# A Minibinder for a *Serratia* Oxidoreductase, Question by Question

The target is an SDR family NAD(P)-dependent oxidoreductase from *Serratia*; the sequence shown may be one domain of it.

Target sequence: MTHYADAVQTHSHKRLEGKVALVTGGGTGIGRAAVLAYAREGAKVVLAGRRAAEIEATAQEVVLAGGEALAGSSSYSASKGALDSLIRAVALEYGNQAIRINNINPGIIDTPMAHSSISDVSAFTPFITHTPAQRLGQPEDIGDVAVWLSTDDARFITGQSILVDGGYTIAGMR

Starting binder, the first reference: MSFIIITVPNVSDRGTDVIVVPDPDDVFADDDDDDGDAVIHVYPDPDADREVVVHLTRSGGEITVEVEVRPRRR

Computed backbone of the complex, before any changes:
């Protein structure tokens, strides 16, 4: 309606400016959407994973869009082995550090992998009609929630498993 | 459990660090690991005075996440 609203939109805040996000994998699907979402909000993104070409392509996509990303050189390592004596991260143990640990349980998400696994697009119809939101989720539906959980707006959310499925899981309940 | 998000504020000079594991199967090295442990060792830039170690344990399809913030080793 007014160009004031447009000016505010183009002036939008970078909600993760000054932060560094390490994303394991990040080369395809929901992980890639998370990388793009973190970068769009101003985070420096480090991608680590075993499929170098895919994470390099995602990192380049971020850089071409004006963001900051680096593939394969993170201080990330994965090893199979015995853990030292570890203390579960809880709010009391890290009180003034405010460490938060959450996970997202995605519903049915429309990814390139999903399409390559299904020979007939009509196979998605039962999932769409069962989902109260009346659509498949998109990778961005998950990436944007991941960003939100990483912001200070979510500072009182920890230890949660958050279902992001357009209502799919509860749709059969009477 | 999938798509793990760990927010560790005040680890770097730039504020909160975030560790995102969109698919935990990617951090457990072999596909023959029904159960196992994985460690994500995050080395922030050279000027940071702390490091973050994320320990993931998978047992029976369940993943436990534990986070350690410790002084940076030289």
């Amino acid at each position: 309606m007014t160009h004031y609203a447009d000016a505010v939109q183009t002036h939008s805040h970078k909600r993760l400016e000054g932060k560094v996000a390490l994303v394991t994998g990040g080369g395809t699907g929901i992980g890639r959407a998370a990388v793009l979402a973190y970068a769009r909000e101003g985070a420096k993104v480090v991608l680590a994973g075993r499929r170098a070409a895919e994470i390099e392509a995602t990192a380049q996509e971020v850089v071409l869009a004006g963001g900051e990303a680096l593939a394969g050189s993170s201080s990330y390592s994965a090893s199979k082995g015995a853990l030292d004596s570890l203390i579960r991260a809880v709010a009391l143990e890290y009180g003034n550090q405010a460490i938060r640990i959450n996970n997202i349980n995605p519903g049915i998400i429309d990814t390139p992998m999903a399409h390559s696994s299904i020979s007939d697009v009509s196979a998605f119809t039962p999932f769409i009609t069962h989902t109260p939101a009346q659509r498949l989720g998109q990778p961005e539906d998950i990436g944007d929630v991941a960003v939100w959980l990483s912001t200070d707006d979510a500072r009182f959310i920890t230890g949660q498993s958050i279902l992001v499925d357009g209502g799919y899981t509860i749709a059969g309940m009477r | 459990m999938s798509f793990i998000i760990i927010t560790v504020p005040n680890v770097s000079d730039r504020g909160t660090d975030v560790i995102v594991v969109p698919d935990p199967d990617d951090v457990f090295a072999d596909d023959d690991d029904d159960d196992g442990d994985a460690v994500i060792h995050v080395y922030p830039d050279p000027d940071a005075d702390r490091e973050v170690v994320v320990h993931l344990t998978r047992s029976g399809g369940e993943i436990t996440v534990e986070v350690e913030v410790r002084p940076r080793r030289r």

Every structure here is a computed model, and every verdict on binding is a prediction drawn from how that modelled interface scores, not a measurement.

## The acidic loop and the contact at Ser75

Q: The first design carries D33Y. The binder's Asp33 sits in an acidic loop and has no steady contact with the target. What does an aromatic ring do here?

A: The mutation is predicted to be neutral, and the reference stays as it is. Tyr33 finds no steady partner either. A side chain that touches nothing before or after the change probably has little to gain or lose.

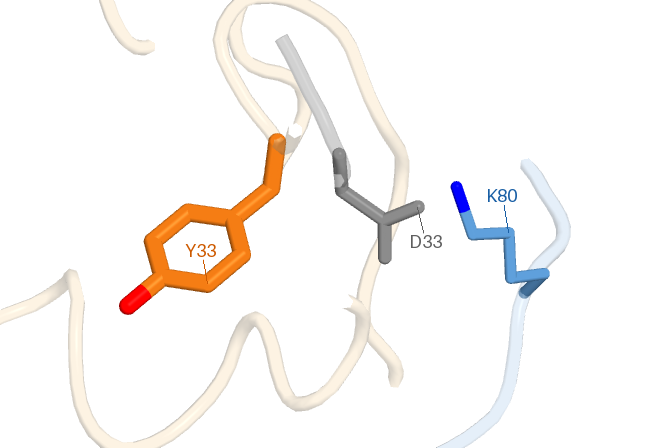
Close-up of D33Y, with the target's Lys80 drawn in blue, the old side chain in gray and the new one in orange. Each close-up shows one of several predicted models, with close polar atoms joined by dashes; the text counts only contacts that most of the models share.

Q: The next design carries Y43A. The binder's Tyr43, in a loop after the third strand, rests against the target's Ser75. Does removing the ring matter?

A: No clear change in affinity is expected, so Tyr43 stays in the reference. Ala43 no longer reaches the target, while the binder's Val39 gains a backbone-to-backbone hydrogen bond with the target's Ser77. Tyr43's contact with one small serine is probably worth little.

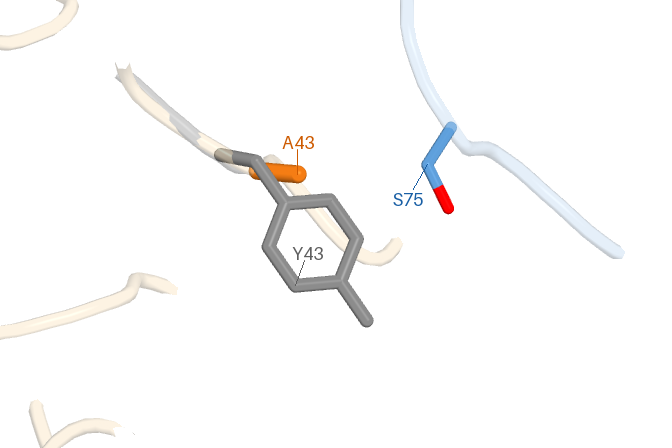
Close-up of Y43A beside the target's Ser75.

## The last strand, near Leu86 and Ile101

Q: This design combines E66D and V67N, neighbors on the binder's last strand. Glu66 packs against the target's Leu86, and Val67 against Ile99 and Ile101. What happens when both change?

A: The pair is predicted to be strongly deleterious, and neither mutation is kept. The binder shifts in the model. Asp66 and Asn67 keep only faint contact with Leu86 and Ile99, and the binder's His55 loses the target's Leu83. New contacts from Asp37 to Ser79 and from Val39 to Ser77 do not make up for this. Polar Asn is probably a poor match for two isoleucines, but this design cannot separate its effect from that of Asp66.

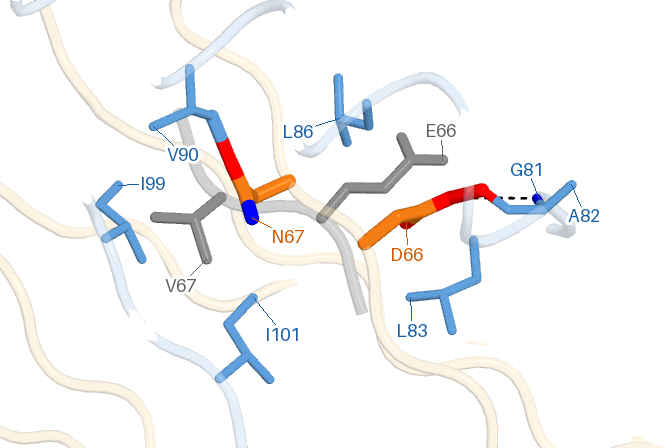
Close-up of V67N and E66D, with the target's Leu83, Leu86, Ile99 and Ile101 among the residues drawn.

Q: Now E66S is tried alone, with Val67 left in place. The target's Leu86 is again the contact at stake. Can Glu66 be spared?

A: It seems so: E66S is predicted to be neutral, though it is not adopted. Ser66 has no steady contact with the target. Losing Glu66's touch on Leu86 is therefore tolerable by itself, perhaps because a charged side chain gains little from a greasy leucine.

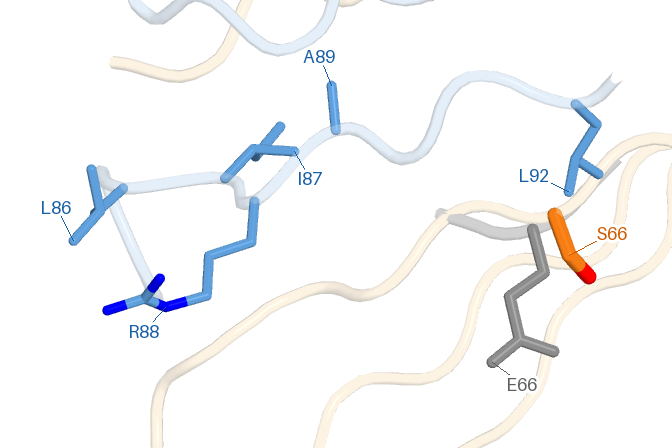
Close-up of E66S near the target's Leu86, Ile87 and Arg88.

## The third strand and its surroundings

Q: A29G and D37E come together. The binder's Ala29 lies in a loop and only grazes the target's Arg50; Asp37, on the third strand, lightly brushes the stretch from Ser79 to Leu83. Does the pair shift the balance?

A: Affinity is expected to stay about the same, and the reference is unchanged. Gly29 still grazes Arg50, and Glu37 keeps only a slight contact with Gly81. The pose moves, and the binder's Val27 loses its packing on the target's Tyr76. Both altered positions had weak contacts from the outset, which may be why so little follows.

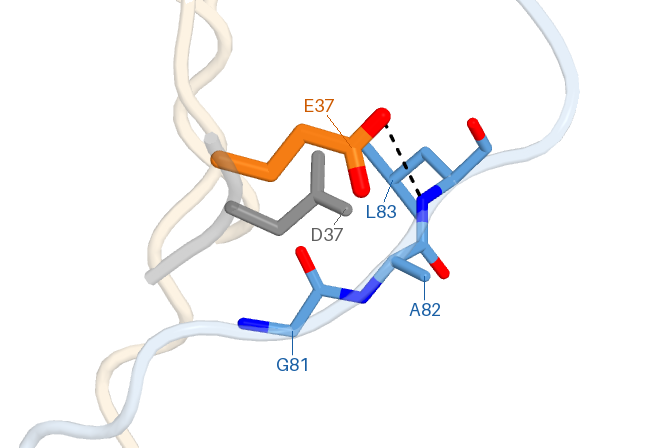
Close-up of D37E with the target's Gly81, Ala82 and Leu83.

Q: V42A trims a side chain on the binder's third strand. Val42 packs against the target's Leu22. Is a smaller residue a loss here?

A: The mutation is predicted to be beneficial, and Ala42 enters the reference. It still packs on Leu22, while the binder's Tyr43 now meets the target's Ser74 and Pro44 meets Val20. A smaller side chain may let its neighbors settle closer, though the contacts do not prove that this is the source of the gain.

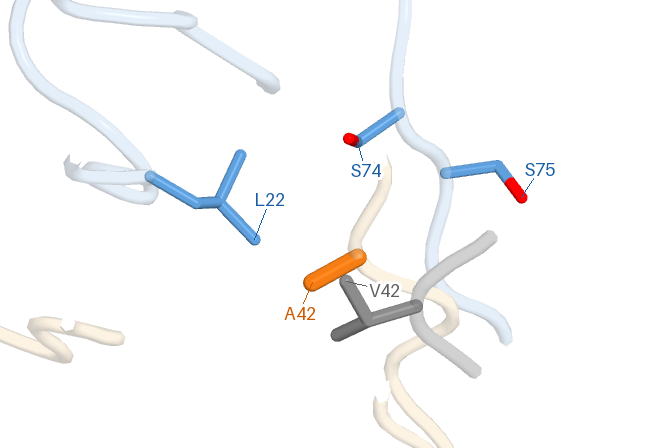
Close-up of V42A with the target's Leu22, Ser74 and Ser75.

Q: With Ala42 in place, R50K swaps one positive residue for another on the binder's fourth strand. The binder's Arg50 forms a salt bridge with the target's Glu93. Will lysine do?

A: R50K is predicted to be neutral, and Arg50 remains. Lys50 shows no steady contact, so the salt bridge is gone from the model. Lysine does keep the positive charge, which may preserve some general attraction to Glu93.

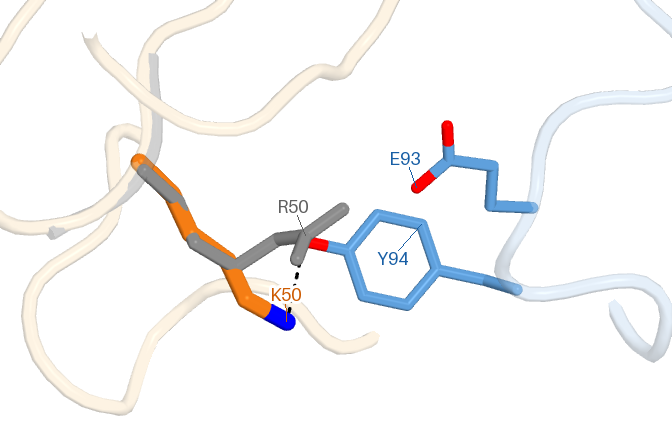
Close-up of R50K with the target's Glu93 and Tyr94.

Q: D17Y and A42M are made together. The binder's Asp17 packs on the target's Lys19, pairs backbone to backbone with Val20, and hydrogen-bonds through its side chain to Val20's backbone. Ala42 packs on Leu22. What do two larger side chains bring?

A: The combination is expected to leave affinity roughly level, and it is not carried forward. Tyr17 packs on Val20, and Met42 spans Val20, Ala21 and Leu22. The binder's Thr16 takes up packing on Lys19 and the backbone bond with Val20. However, Val11 loses Tyr94, Tyr43 loses Ser74 and Pro44 loses Val20. Gains and losses may simply offset each other.

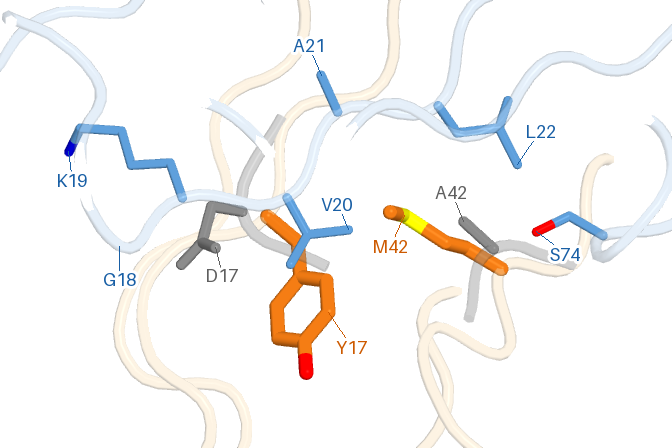
Close-up of A42M and D17Y, with the target's Lys19, Val20, Ala21 and Leu22 among the residues drawn.

## The first strand and the first helix

Q: F3T removes a large ring from the binder's first strand. Phe3 packs on the target's Ile30, Ala34, Ile104, Ile142 and Ala146, and pairs with Ile104 through the backbone. How costly is the change?

A: Perhaps surprisingly, it is predicted to be neutral; the reference keeps Phe3. Thr3 loses the packing but holds the backbone bond with Ile104. The binder's Ser2 gains a hydrogen bond to Asn103 and Pro22 packs on Ile30, while Ile5 loses Leu149 and Val11 loses Tyr94. The surviving backbone bond may help keep the strand in place, though so much lost packing would have suggested a penalty.

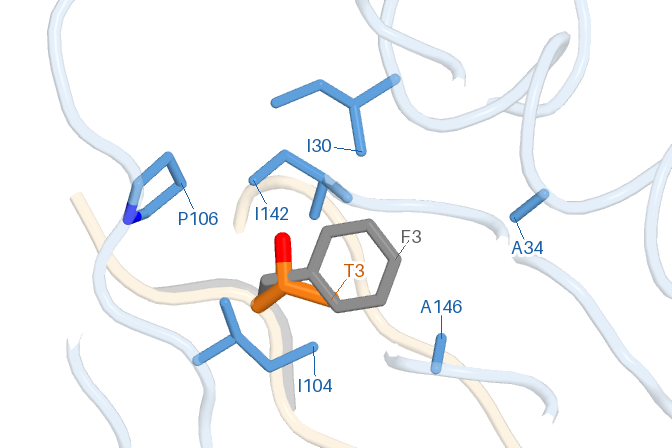
Close-up of F3T with the target's Ile30, Ala34, Ile104, Ile142 and Ala146 among the residues drawn.

Q: D26T changes the first helix. The binder's Asp26 makes a hydrogen bond from its backbone to the target's Arg50. Does the acid matter?

A: The mutation is predicted to be neutral, and Asp26 stays. Thr26 makes the same backbone bond to Arg50. Because that bond does not come from the side chain, it can plausibly survive the swap.

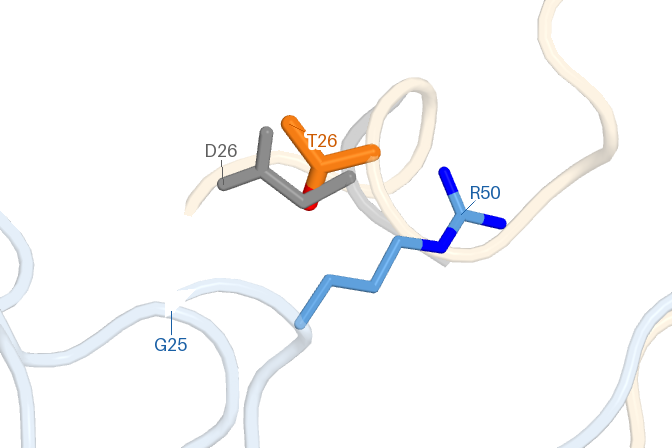
Close-up of D26T with the target's Gly25 and Arg50.

Q: P9F places a bulky ring in the loop just after the first strand. The binder's Pro9 packs against the target's Ala98 and Ile99. Can phenylalanine take over?

A: P9F is expected to reduce affinity sharply, so Pro9 is retained. Phe9 has no steady contact, and the whole pose shifts. The binder's Thr7 loses its packing on Arg100, Val11 loses Tyr94, and Asp26 loses its backbone bond to Arg50. Phenylalanine is much larger than proline and may not fit the same space.

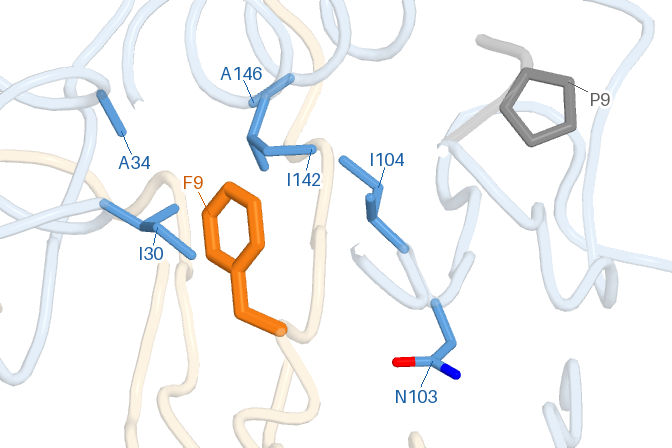
Close-up of P9F, with the old binder laid onto the new pose and the target's Ile30, Asn103 and Ile104 among the residues drawn.

Q: I6E and G15A are tested together. The binder's Ile6, on the first strand, packs on the target's Ile101; Gly15, in a loop, lightly touches Val20. What does the pair do?

A: It is predicted to be strongly deleterious, and both mutations are dropped. The model cannot place this variant reliably, so no new contacts can be read from it. A charged glutamate facing Ile101 is a plausible culprit, but G15A was never tried alone.

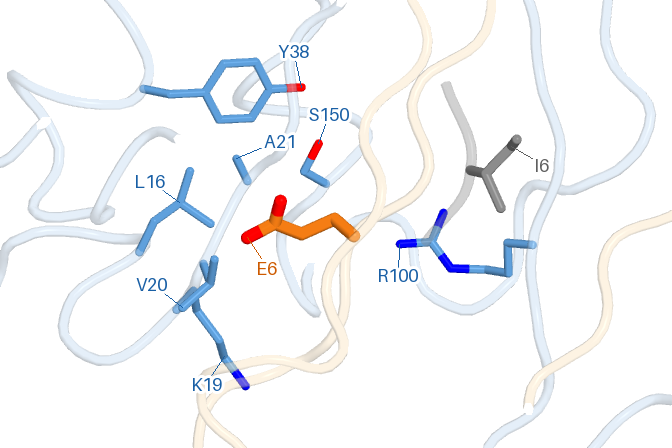
Close-up of I6E, with the variant laid onto the earlier design's pose and the target's Lys19, Val20, Arg100 and Ser150 among the residues drawn.

Q: D17H comes with F28Y. Asp17 has the contacts with Lys19 and Val20 described earlier, while the binder's Phe28, on the first helix, only skims the target's Arg50 and Ala78. Is this a good trade?

A: The pair is expected to reduce affinity by a large margin, and the reference is unchanged. His17 still packs on Val20. Tyr28 looks busier than Phe28, with a backbone hydrogen bond to Arg50 and packing on Ala78, Ser79 and Lys80. Ile4 and Pro24 of the binder also reach Leu83, but the pose shifts, Val11 loses Tyr94 and Tyr43 loses Ser74. The contacts do not explain so large a drop: D17Y also gave up the acid, in a pair predicted to be neutral.

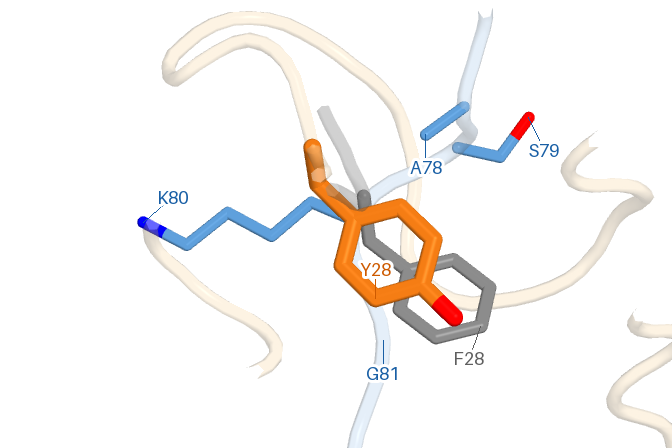
Close-up of F28Y with the target's Ala78, Ser79, Lys80 and Gly81.

Q: D26H returns to the first helix. At stake is the backbone hydrogen bond from the binder's Asp26 to the target's Arg50. Does histidine keep it?

A: It does not, yet the mutation is predicted to be neutral and is left out. His26 only lightly touches Arg50 and Tyr76, and elsewhere Phe3 loses Ala34 and Val11 loses Tyr94. This one polar contact probably adds little by itself.

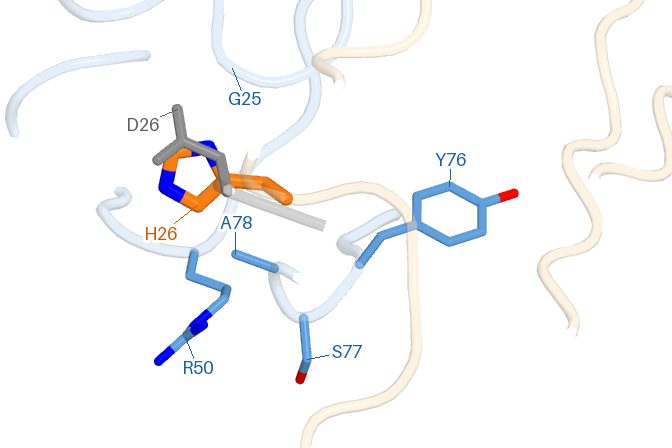
Close-up of D26H with the target's Gly25, Arg50 and Tyr76 among the residues drawn.

## The chain start and the strand edges

Q: S2Q and P22L arrive together. The binder's Ser2, near the chain start, hydrogen-bonds with the target's Asn103, Ile104 and Asn105; Pro22, ending the second strand, packs on Val23, Thr24 and Gly31. What follows?

A: The pair is predicted to be beneficial, and both mutations join Ala42 in the reference. Gln2 keeps a hydrogen bond to Asn103, while Leu22 only grazes Thr24. The binder's Met1 now packs on Pro106, and Thr7 packs on Ser150 and gains a side-chain hydrogen bond to Arg100. Phe3 gives up Ala34, Ile104 and Ile142. Thr7's added polar contact may help, but this mix of gains and losses does not settle the cause or divide the credit.

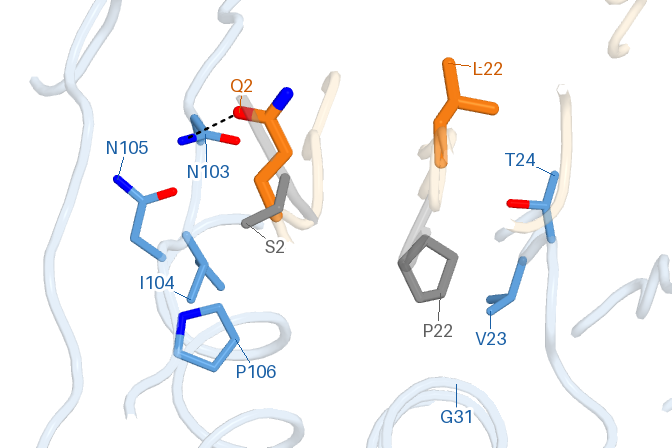
Close-up of S2Q and P22L, with the target's Val23, Thr24, Gly31 and Asn103 among the residues drawn.

Q: E62V alters the binder's last strand, where Glu62 has no steady contact with the target. Does a greasy side chain find a partner?

A: Hardly: the mutation is predicted to be neutral and is not kept. Val62 makes only slight contact with Ser85. Gln2 and Ile4 of the binder reach Ile87, and Asp26 gains a hydrogen bond to Tyr76. Since Val62 itself meets so little, a small effect is unsurprising.

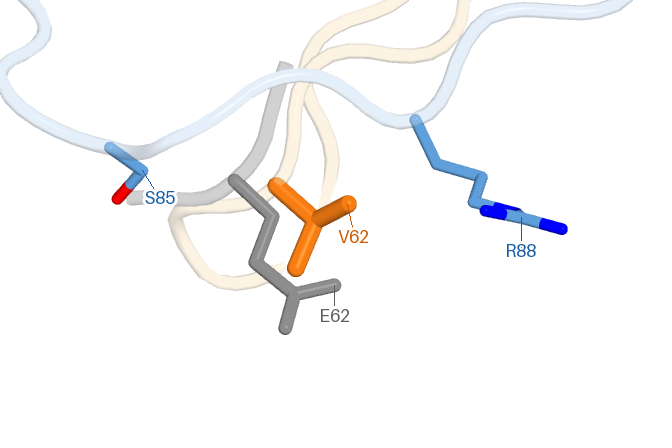
Close-up of E62V with the target's Ser85 and Arg88.

## The best design and what this target wants

The overall best is the starting binder with V42A, S2Q and P22L, and its affinity is predicted to be much improved over the start.

Final binder: MQFIIITVPNVSDRGTDVIVVLDPDDVFADDDDDDGDAVIHAYPDPDADREVVVHLTRSGGEITVEVEVRPRRR

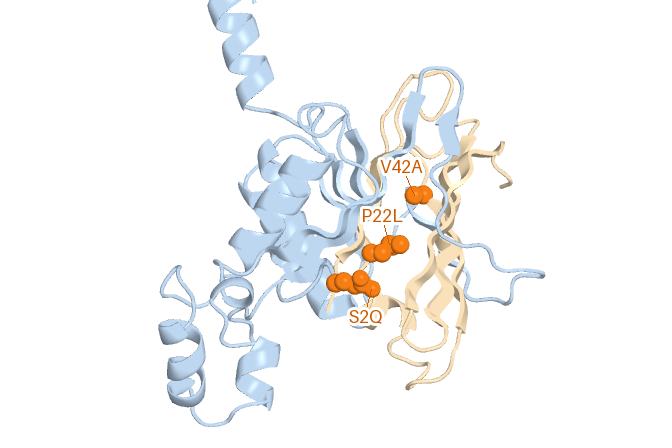
The whole final complex, with the target in pale blue, the binder in pale orange and the side chains that differ from the start shown as orange spheres.

The predictions favor a binder whose first two strands pair with the target's own strand edges through the backbone: Phe3, Ile5 and Thr7 with Ile104, Asn102 and Arg100, and Ile19 and Val21 with the stretch from Val20 to Thr24. Around that frame, greasy, medium-sized side chains suit positions 5, 6, 8, 65 and 67, which meet Ile99, Ile101, Ala146 and Leu149. Charge at 6 and polarity at 67 look risky, though each was tested only alongside another mutation.

Proline is favored at 9, where phenylalanine is predicted to be very costly. Small alanine is favored over valine at 42; methionine there, paired with D17Y, brought no gain. Gln2 and Leu22 are favored only as a pair.

Acids suit the target's basic patches: in the final model Asp17, Asp30 and Asp31 form salt bridges with Lys19, Arg50 and Lys80. How much Asp17 matters remains open, since its two replacements came in pairs with very different outcomes. Positions 26, 33, 43, 50 and 62 appear tolerant of the changes tried, as do Phe3 to threonine and Glu66 to serine, so they are the less promising places to look for large gains.